Interviewer: A tryptophan sits in a loop at one end of an otherwise largely helical site, on a DUF5082 domain-containing protein from Pseudobutyrivibrio.

The target sequence is MGTTAEQEEAARRAAIMAAIAALKIELVGVNTAIKYYEAILSILQNEDSSLAFIKKDLTTFVYDYVSSYDLKGDTPWGGNKKNSAVTDLMTAKAEKTLYISDTDSLSSNIDSAIETTNEKLTELYSKRDDLEDKIADLESQL

The starting binder, a 64-residue minibinder, is MSEEEIERIKKNGERLIERLEKNVEHFKRFKEEGPKGGDDPEIERAIKAAREAIKRLREAIKRL

Co-folded model of the target and the binder:
Amino acid sequence: MGTTAEQEEAARRAAIMAAIAALKIELVGVNTAIKYYEAILSILQNEDSSLAFIKKDLTTFVYDYVSSYDLKGDTPWGGNKKNSAVTDLMTAKAEKTLYISDTDSLSSNIDSAIETTNEKLTELYSKRDDLEDKIADLESQL
Amino acid sequence: MSEEEIERIKKNGERLIERLEKNVEHFKRFKEEGPKGGDDPEIERAIKAAREAIKRLREAIKRL
């Protein structure tokens, strides 16, 4: 007489356990994605900081310093060597505007990628929390 | 983050590296032919700073 009730309870528990197993598989996938994007975010944040430092160093020690370079050396210097050297120096100095523009464009690309990555992580954290809540609720019914 | 965003960052980083490499060559030629006869600590410092920036940018691109 208890066998039908026992069979119905066993089927109920089996269905709940199957649902939990499916949610746990999905949770593994979400946690894997979280680890991937957290690694990407860390890389991007380090690159953003490194780029700011690189921009400051190059601006200060390469372009601004060279812009004030004193060509009044004590060494005799002239002719084709002087003309070629001055041309190289002026070419290098003229690149400052393009270097700053390229560096700012790269920084902007990195900032956009950081924003996108944070948005994706927010979605994944919410999905993780929802899955964990669903699993806990189902486990409480066992 | 999209694959397109990563590729754009890499391309822009490579473009910056190429610009810096060309500038290093201009600085090297200026140092060799300039008014201080090849011994120019100010230009050597600029070359060193540019080369360090190139190294850091290359390492960053590899990590992406």

How do they meet?

Designer: Every structure and effect on binding here comes from calculation, not experiment. The binder lays two helices along the target, and the loop joining them reaches that tryptophan, W77. Each variant is compared with the parent sequence, the best design so far.

Interviewer: What does A49I do in the binder's second helix?

Designer: It is predicted to boost binding, and it carries forward. Alanine grazes the target's L58 and V62, while isoleucine grazes D57 and L58. Extra nonpolar bulk may suit this spot, but such faint contacts explain little.

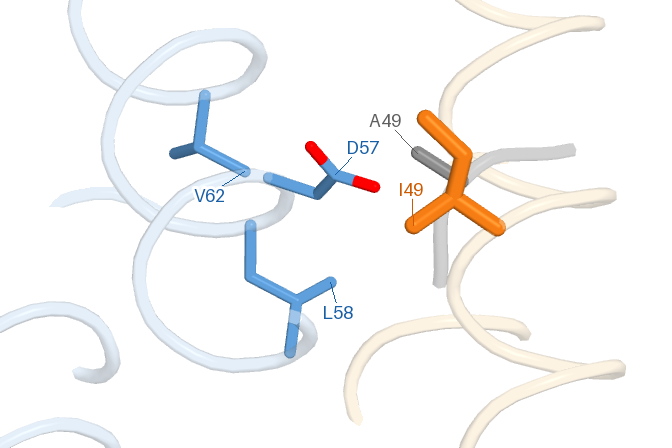
A49I beside target D57, L58 and V62, with the old side chain gray, the new one orange and target residues blue. The close-ups each come from a single predicted structure, whose polar contacts are dashed; only those that persist from model to model count as bonds in the text.

Interviewer: And E5Q and L16R in the first helix, with R56I in the second?

Designer: Predicted affinity is far lower. In the parent sequence, E5 hydrogen-bonds to target T116, L16 lies near Y99 and R56 rests on I54. The variant cannot be placed reliably, so the cause stays unclear.

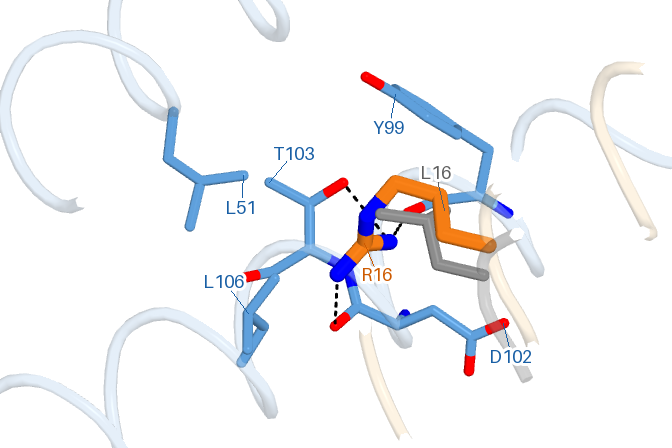
L16R with target L51, Y99, D102, T103 and L106.

Interviewer: What about E33Y, K36Y and D40E, in and around the loop?

Designer: A large predicted loss, again with no trustworthy structure. E33 normally hydrogen-bonds to target S84 and, through its backbone, to W77, while K36 and D40 make little contact. No replacement can be singled out.

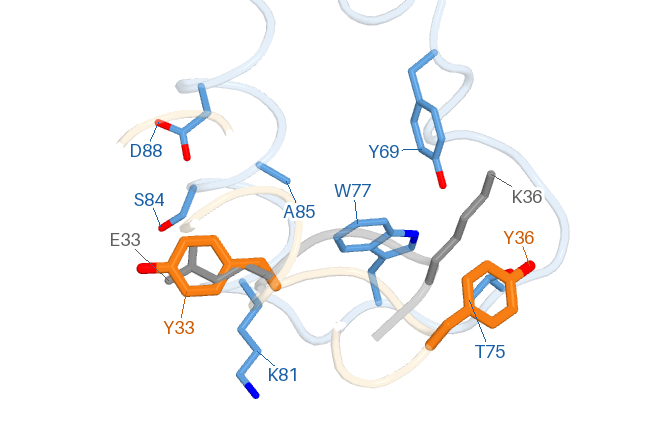
E33Y and K36Y with target Y69, W77, K81, S84 and D88.

Interviewer: How does R63V fare, at the end of the second helix?

Designer: It is expected to be a weaker binder. Valine meets target I43 but gives up arginine's salt bridge to E47, which suggests that the charge pair is worth more.

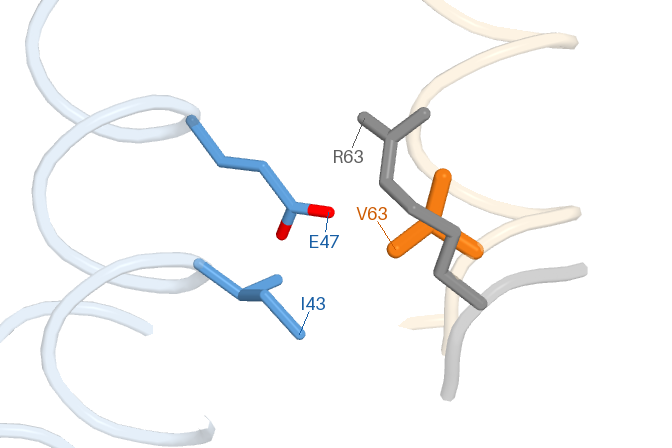
R63V with target I43 and E47.

Interviewer: And R19I, midway along the first helix?

Designer: It is predicted to diminish binding. Arginine lays its long stem against target L98 and Y99 and pairs its charge with E95 and D102. Isoleucine still touches L98 and D102, but cannot form salt bridges, the likely cost.

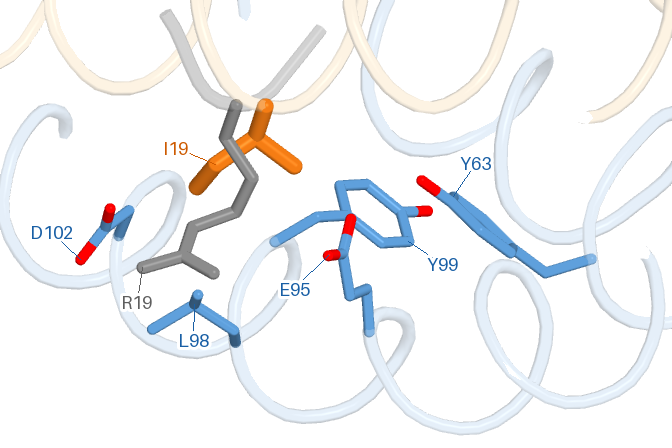
R19I with target E95, L98, Y99 and D102.

Interviewer: What happens with D40A in the loop, plus A46E and I49L in the second helix?

Designer: Predicted affinity is lower. Yet all three make new or closer contacts with the target: A40 with Y69, L49 with D57 and F61, and E46 through a salt bridge to K96. The first helix does lose contact with target L106 and N109, but there is no clear explanation.

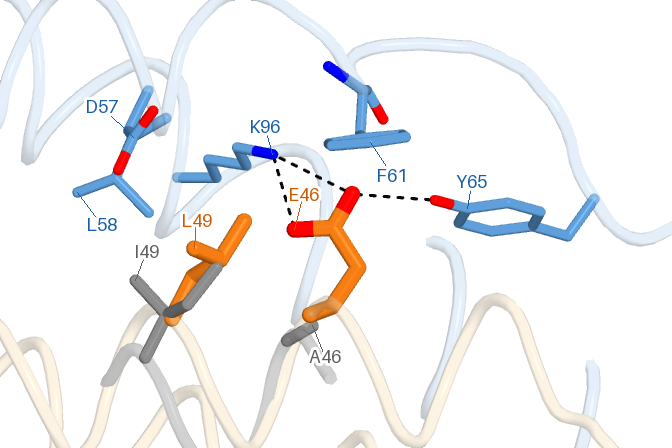
I49L and A46E with target D57, L58, F61, Y65 and K96.

Interviewer: What about R29Y, late in the first helix?

Designer: This is expected to be a much weaker binder. Arginine forms a salt bridge with target D88, which neutral tyrosine cannot do. That is a plausible cause, though the variant's placement is too uncertain to confirm it.

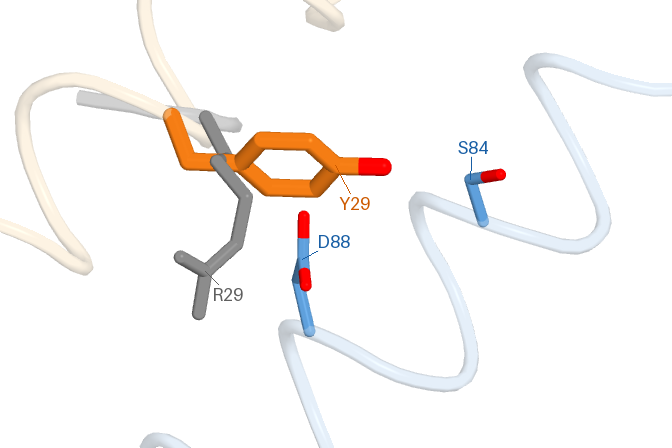
R29Y with target S84 and D88.

Interviewer: And N23Y and E33L in the first helix, with R45L in the second?

Designer: Together they give a predicted loss. Y23 gains contact with target Y63 and A92. L33 keeps the backbone bond to W77 and meets K81 and A85, but loses the hydrogen bond to S84. L45 drops arginine's contact with F61. Those losses may outweigh the added packing.

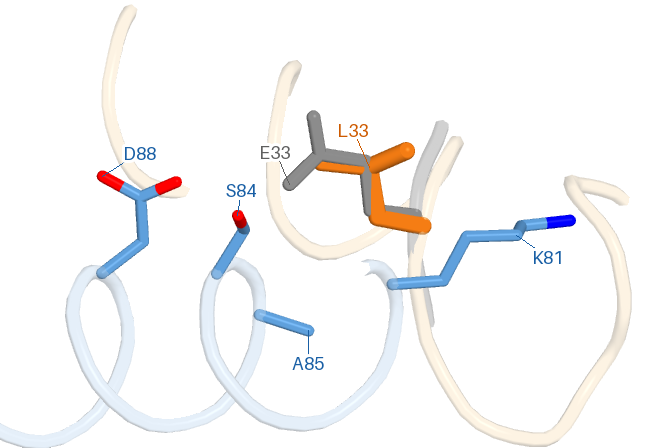
E33L with target K81, S84, A85 and D88.

Interviewer: How about S2L at the start of the first helix, with E42S and A60M in the second?

Designer: Predicted affinity is much higher, and this becomes the parent sequence. Serine 2 has no lasting contact, whereas leucine nestles among target Y37, I40, A113 and T116. Nearby, binder E5 adds hydrogen bonds to S112 and the A113 backbone. M60 keeps alanine's contact with E47 and also reaches L106, while position 42 still touches Y65. Covering nonpolar surface probably helps, though the credit belongs to the set.

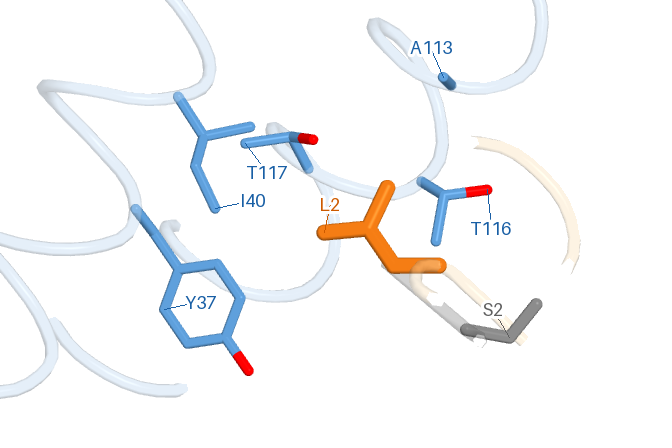
S2L with target Y37, I40, A113 and T116.

Interviewer: What comes of N12G in the first helix, with A46F and A50H in the second?

Designer: A predicted gain, so all three carry forward. Position 46 goes from touching target V62 to covering V62, Y65 and V66. H50 settles against L58 and V62, where alanine only skims L58. The rings seem to fill space over a hydrophobic patch, perhaps offsetting the hydrogen bond to target N109 that glycine forfeits.

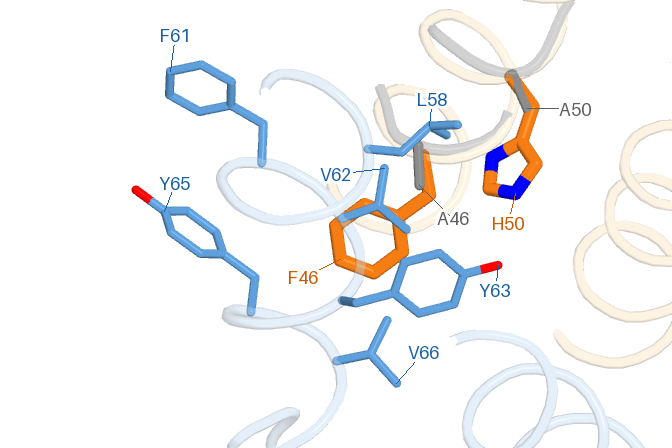
A46F and A50H with target L58, V62, Y65 and V66.

Interviewer: And E5Q and R8V in the first helix, with D39N in the loop?

Designer: Predicted affinity is about the same, and the parent sequence stays. Glutamine still hydrogen-bonds to target T116 and to S112, now at its backbone. Valine loosens arginine's contact with N109, and neither residue at 39 engages the target. These charges appear dispensable, at least together.

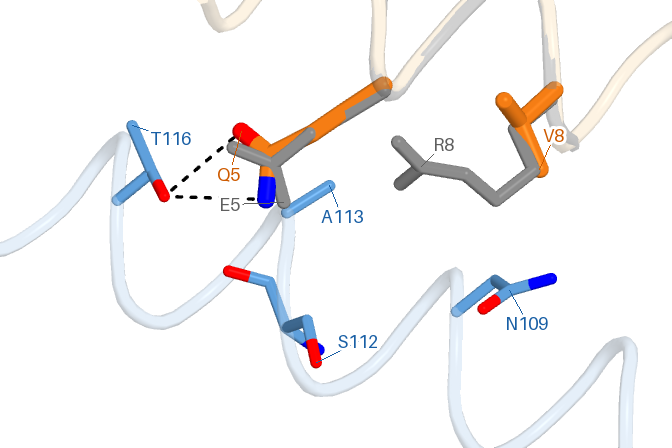
E5Q and R8V with target N109, S112, A113 and T116.

Interviewer: What about I6Y and E33W in the first helix, with P35V in the loop?

Designer: The combination is predicted to diminish binding. Tyrosine holds target I40 more loosely than isoleucine does. W33 lies against K81, S84 and A85 but lacks the hydrogen bonds to S84 and W77. Valine loses proline's contact with L71 and W77. The fit seems to slacken at both ends.

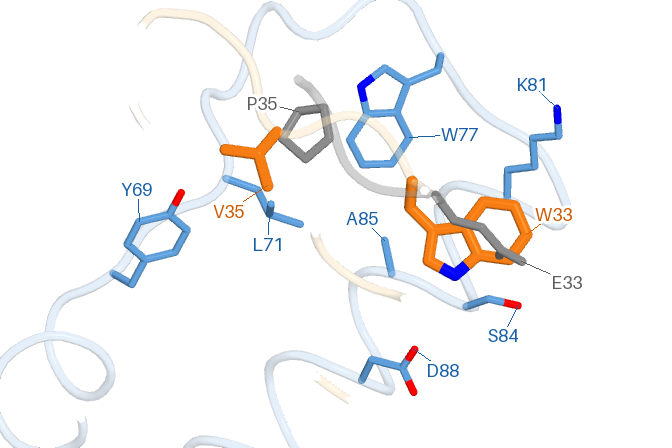
E33W and P35V with target Y69, L71, W77, K81 and S84.

Interviewer: And the conservative set L2I, E5Q and I49M?

Designer: Binding is predicted to be essentially unchanged, so none is kept. I2 retains target Y37 and A113 but not I40 or T116. Q5 still hydrogen-bonds to S112 and T116. M49 keeps D57, F61 and V62, dropping L58. Similar chemistry seems to be tolerated here.

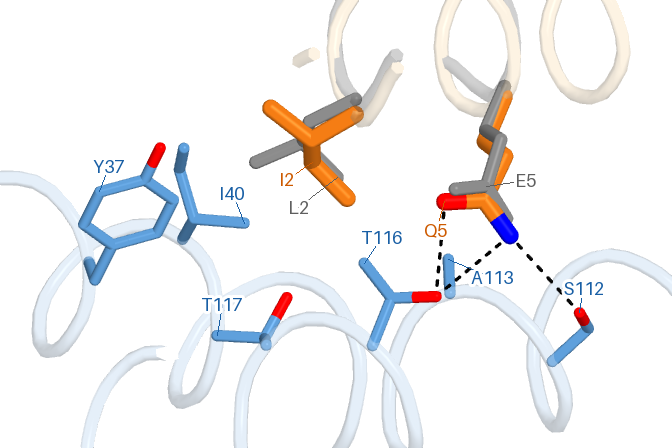
L2I and E5Q with target Y37, I40, S112, A113 and T116.

Interviewer: What does L16R do alone?

Designer: Predicted affinity is lower. Arginine keeps leucine's contact with target Y99 and adds a salt bridge to D102 and a hydrogen bond to T103. However, binder R19 loses Y99 and its own bridge to D102, and binder L20 leaves L58. The new arginine apparently competes with an established one.

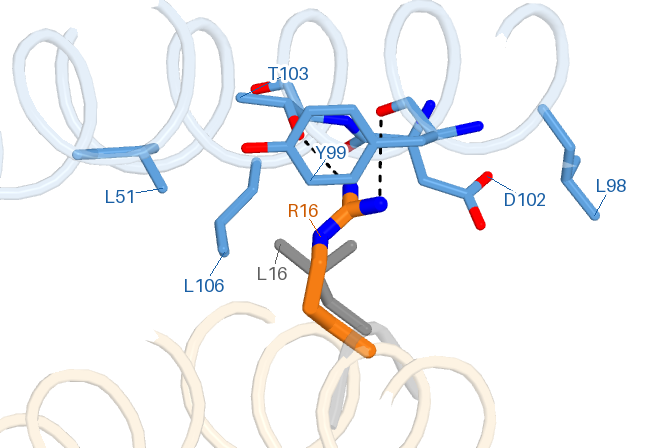
L16R with target L98, Y99, D102 and T103.

Interviewer: How do G12A, R19S and R63Y fare?

Designer: They make a predicted loss. A12 sits closer to target L106 than glycine, but S19 manages only a hydrogen bond to E95, and Y63 just brushes I43. The salt bridges to target E95, D102 and E47 vanish, consistent with the earlier single replacements of these arginines.

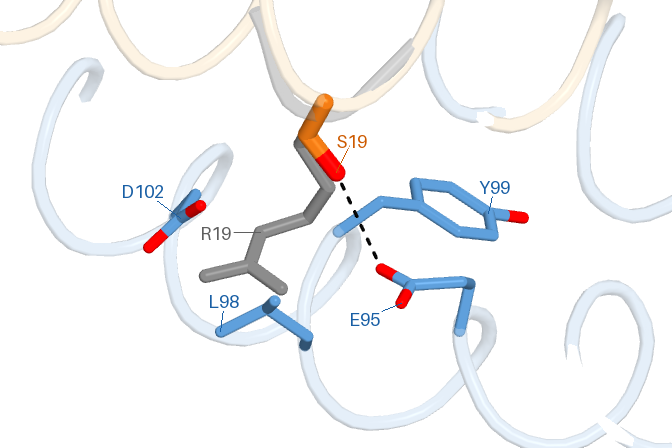
R19S with target E95, L98, Y99 and D102.

Interviewer: And L16H, R19F and F46Q?

Designer: That variant is expected to be a far weaker binder. H16 adds a hydrogen bond to target T103. F19 preserves contact with E95, L98 and Y99, but without salt bridges. Q46 bonds to the F61 backbone and loses V66. Removing charge from an acidic patch and a ring from a hydrophobic one may compound the cost.

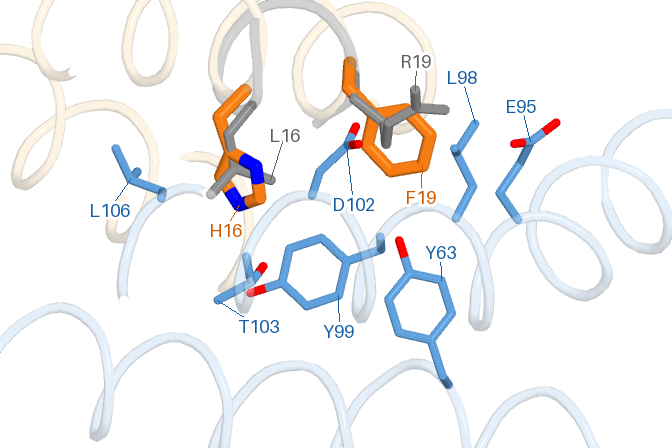
R19F and L16H with target E95, L98, Y99, D102 and T103.

Interviewer: What about I6V, R19K and K36Y?

Designer: Predicted affinity is lower. The shorter V6 no longer reaches target I40, while Y36 keeps G73 and adds Y69 and a hydrogen bond to the D70 backbone. Lysine pairs with D102 but lets go of E95, L98 and Y99. Charge alone may not replace arginine's reach and broad tip, though R19K is not isolated.

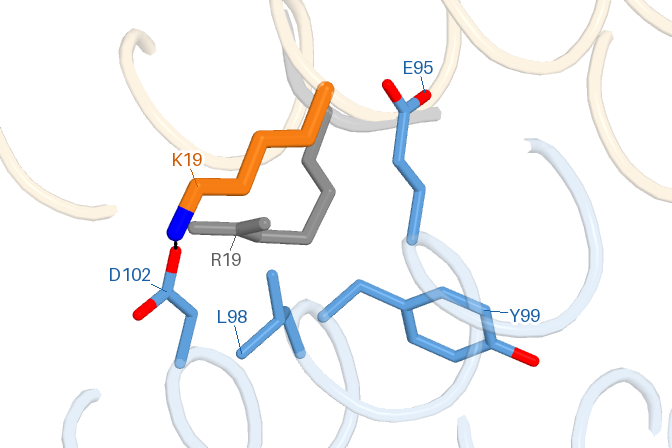
R19K with target E95, L98, Y99 and D102.

Interviewer: And N23H and F30Q in the first helix, with G34P in the loop?

Designer: These are predicted to diminish binding. H23 keeps the hydrogen bond to target Y63 and adds one to E95. But Q30 abandons phenylalanine's seat among Y69, L71, A85 and L89, and proline loses glycine's light touch on W77 and A85. Binder H26 and F27 also shed contacts. Vacating that nonpolar seat is a plausible cause.

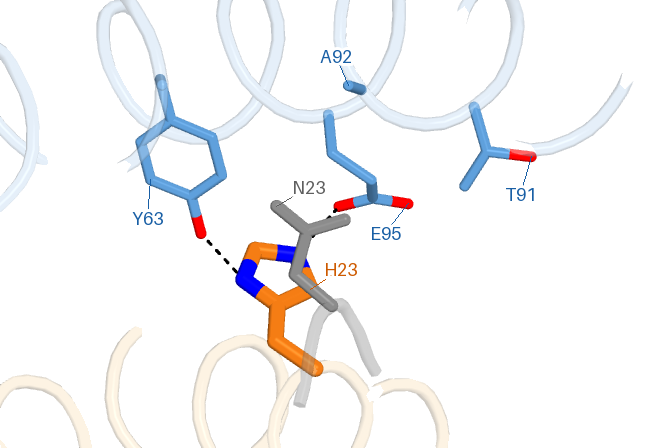
N23H with target Y63, T91, A92 and E95.

Interviewer: Which design is best overall?

Designer: The one carrying S2L, N12G, E42S, A46F, A49I, A50H and A60M. Its modelled interface is confident, and its predicted affinity is far higher than the starting binder's.

Its sequence is MLEEEIERIKKGGERLIERLEKNVEHFKRFKEEGPKGGDDPSIERFIKIHREAIKRLREMIKRL

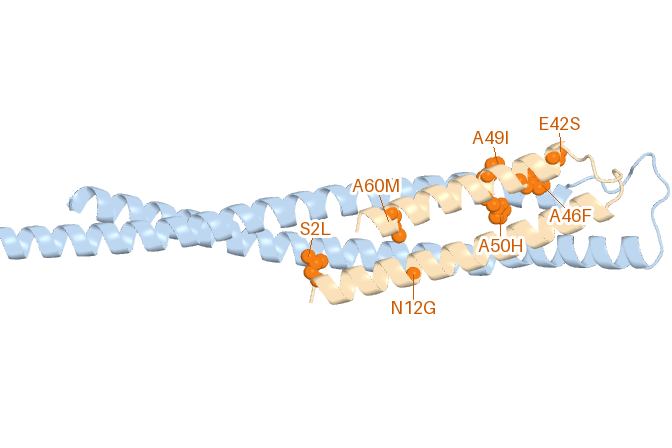
The whole final complex, with the target pale blue, the binder pale orange and side chains that differ from the start as orange spheres.

Interviewer: What does this target want from a binder?

Designer: The predictions favor arginine at binder positions 19, 29 and 63, facing the target's acidic E95 and D102, D88, and E47 respectively. They also favor nonpolar cover: leucine or isoleucine at 2 against target Y37 and A113, phenylalanine at 30 by L71 and L89, and bulky side chains at 46, 49 and 50 over the patch around V62. Most of that evidence comes from grouped replacements. Glutamate or glutamine suits position 5, and designs that keep binder E33 and P35 beside target W77 fare better. The predictions argue against trading those arginines for neutral residues, putting glutamine in place of the phenylalanines at 30 and 46, or adding an arginine at 16 that competes for target D102.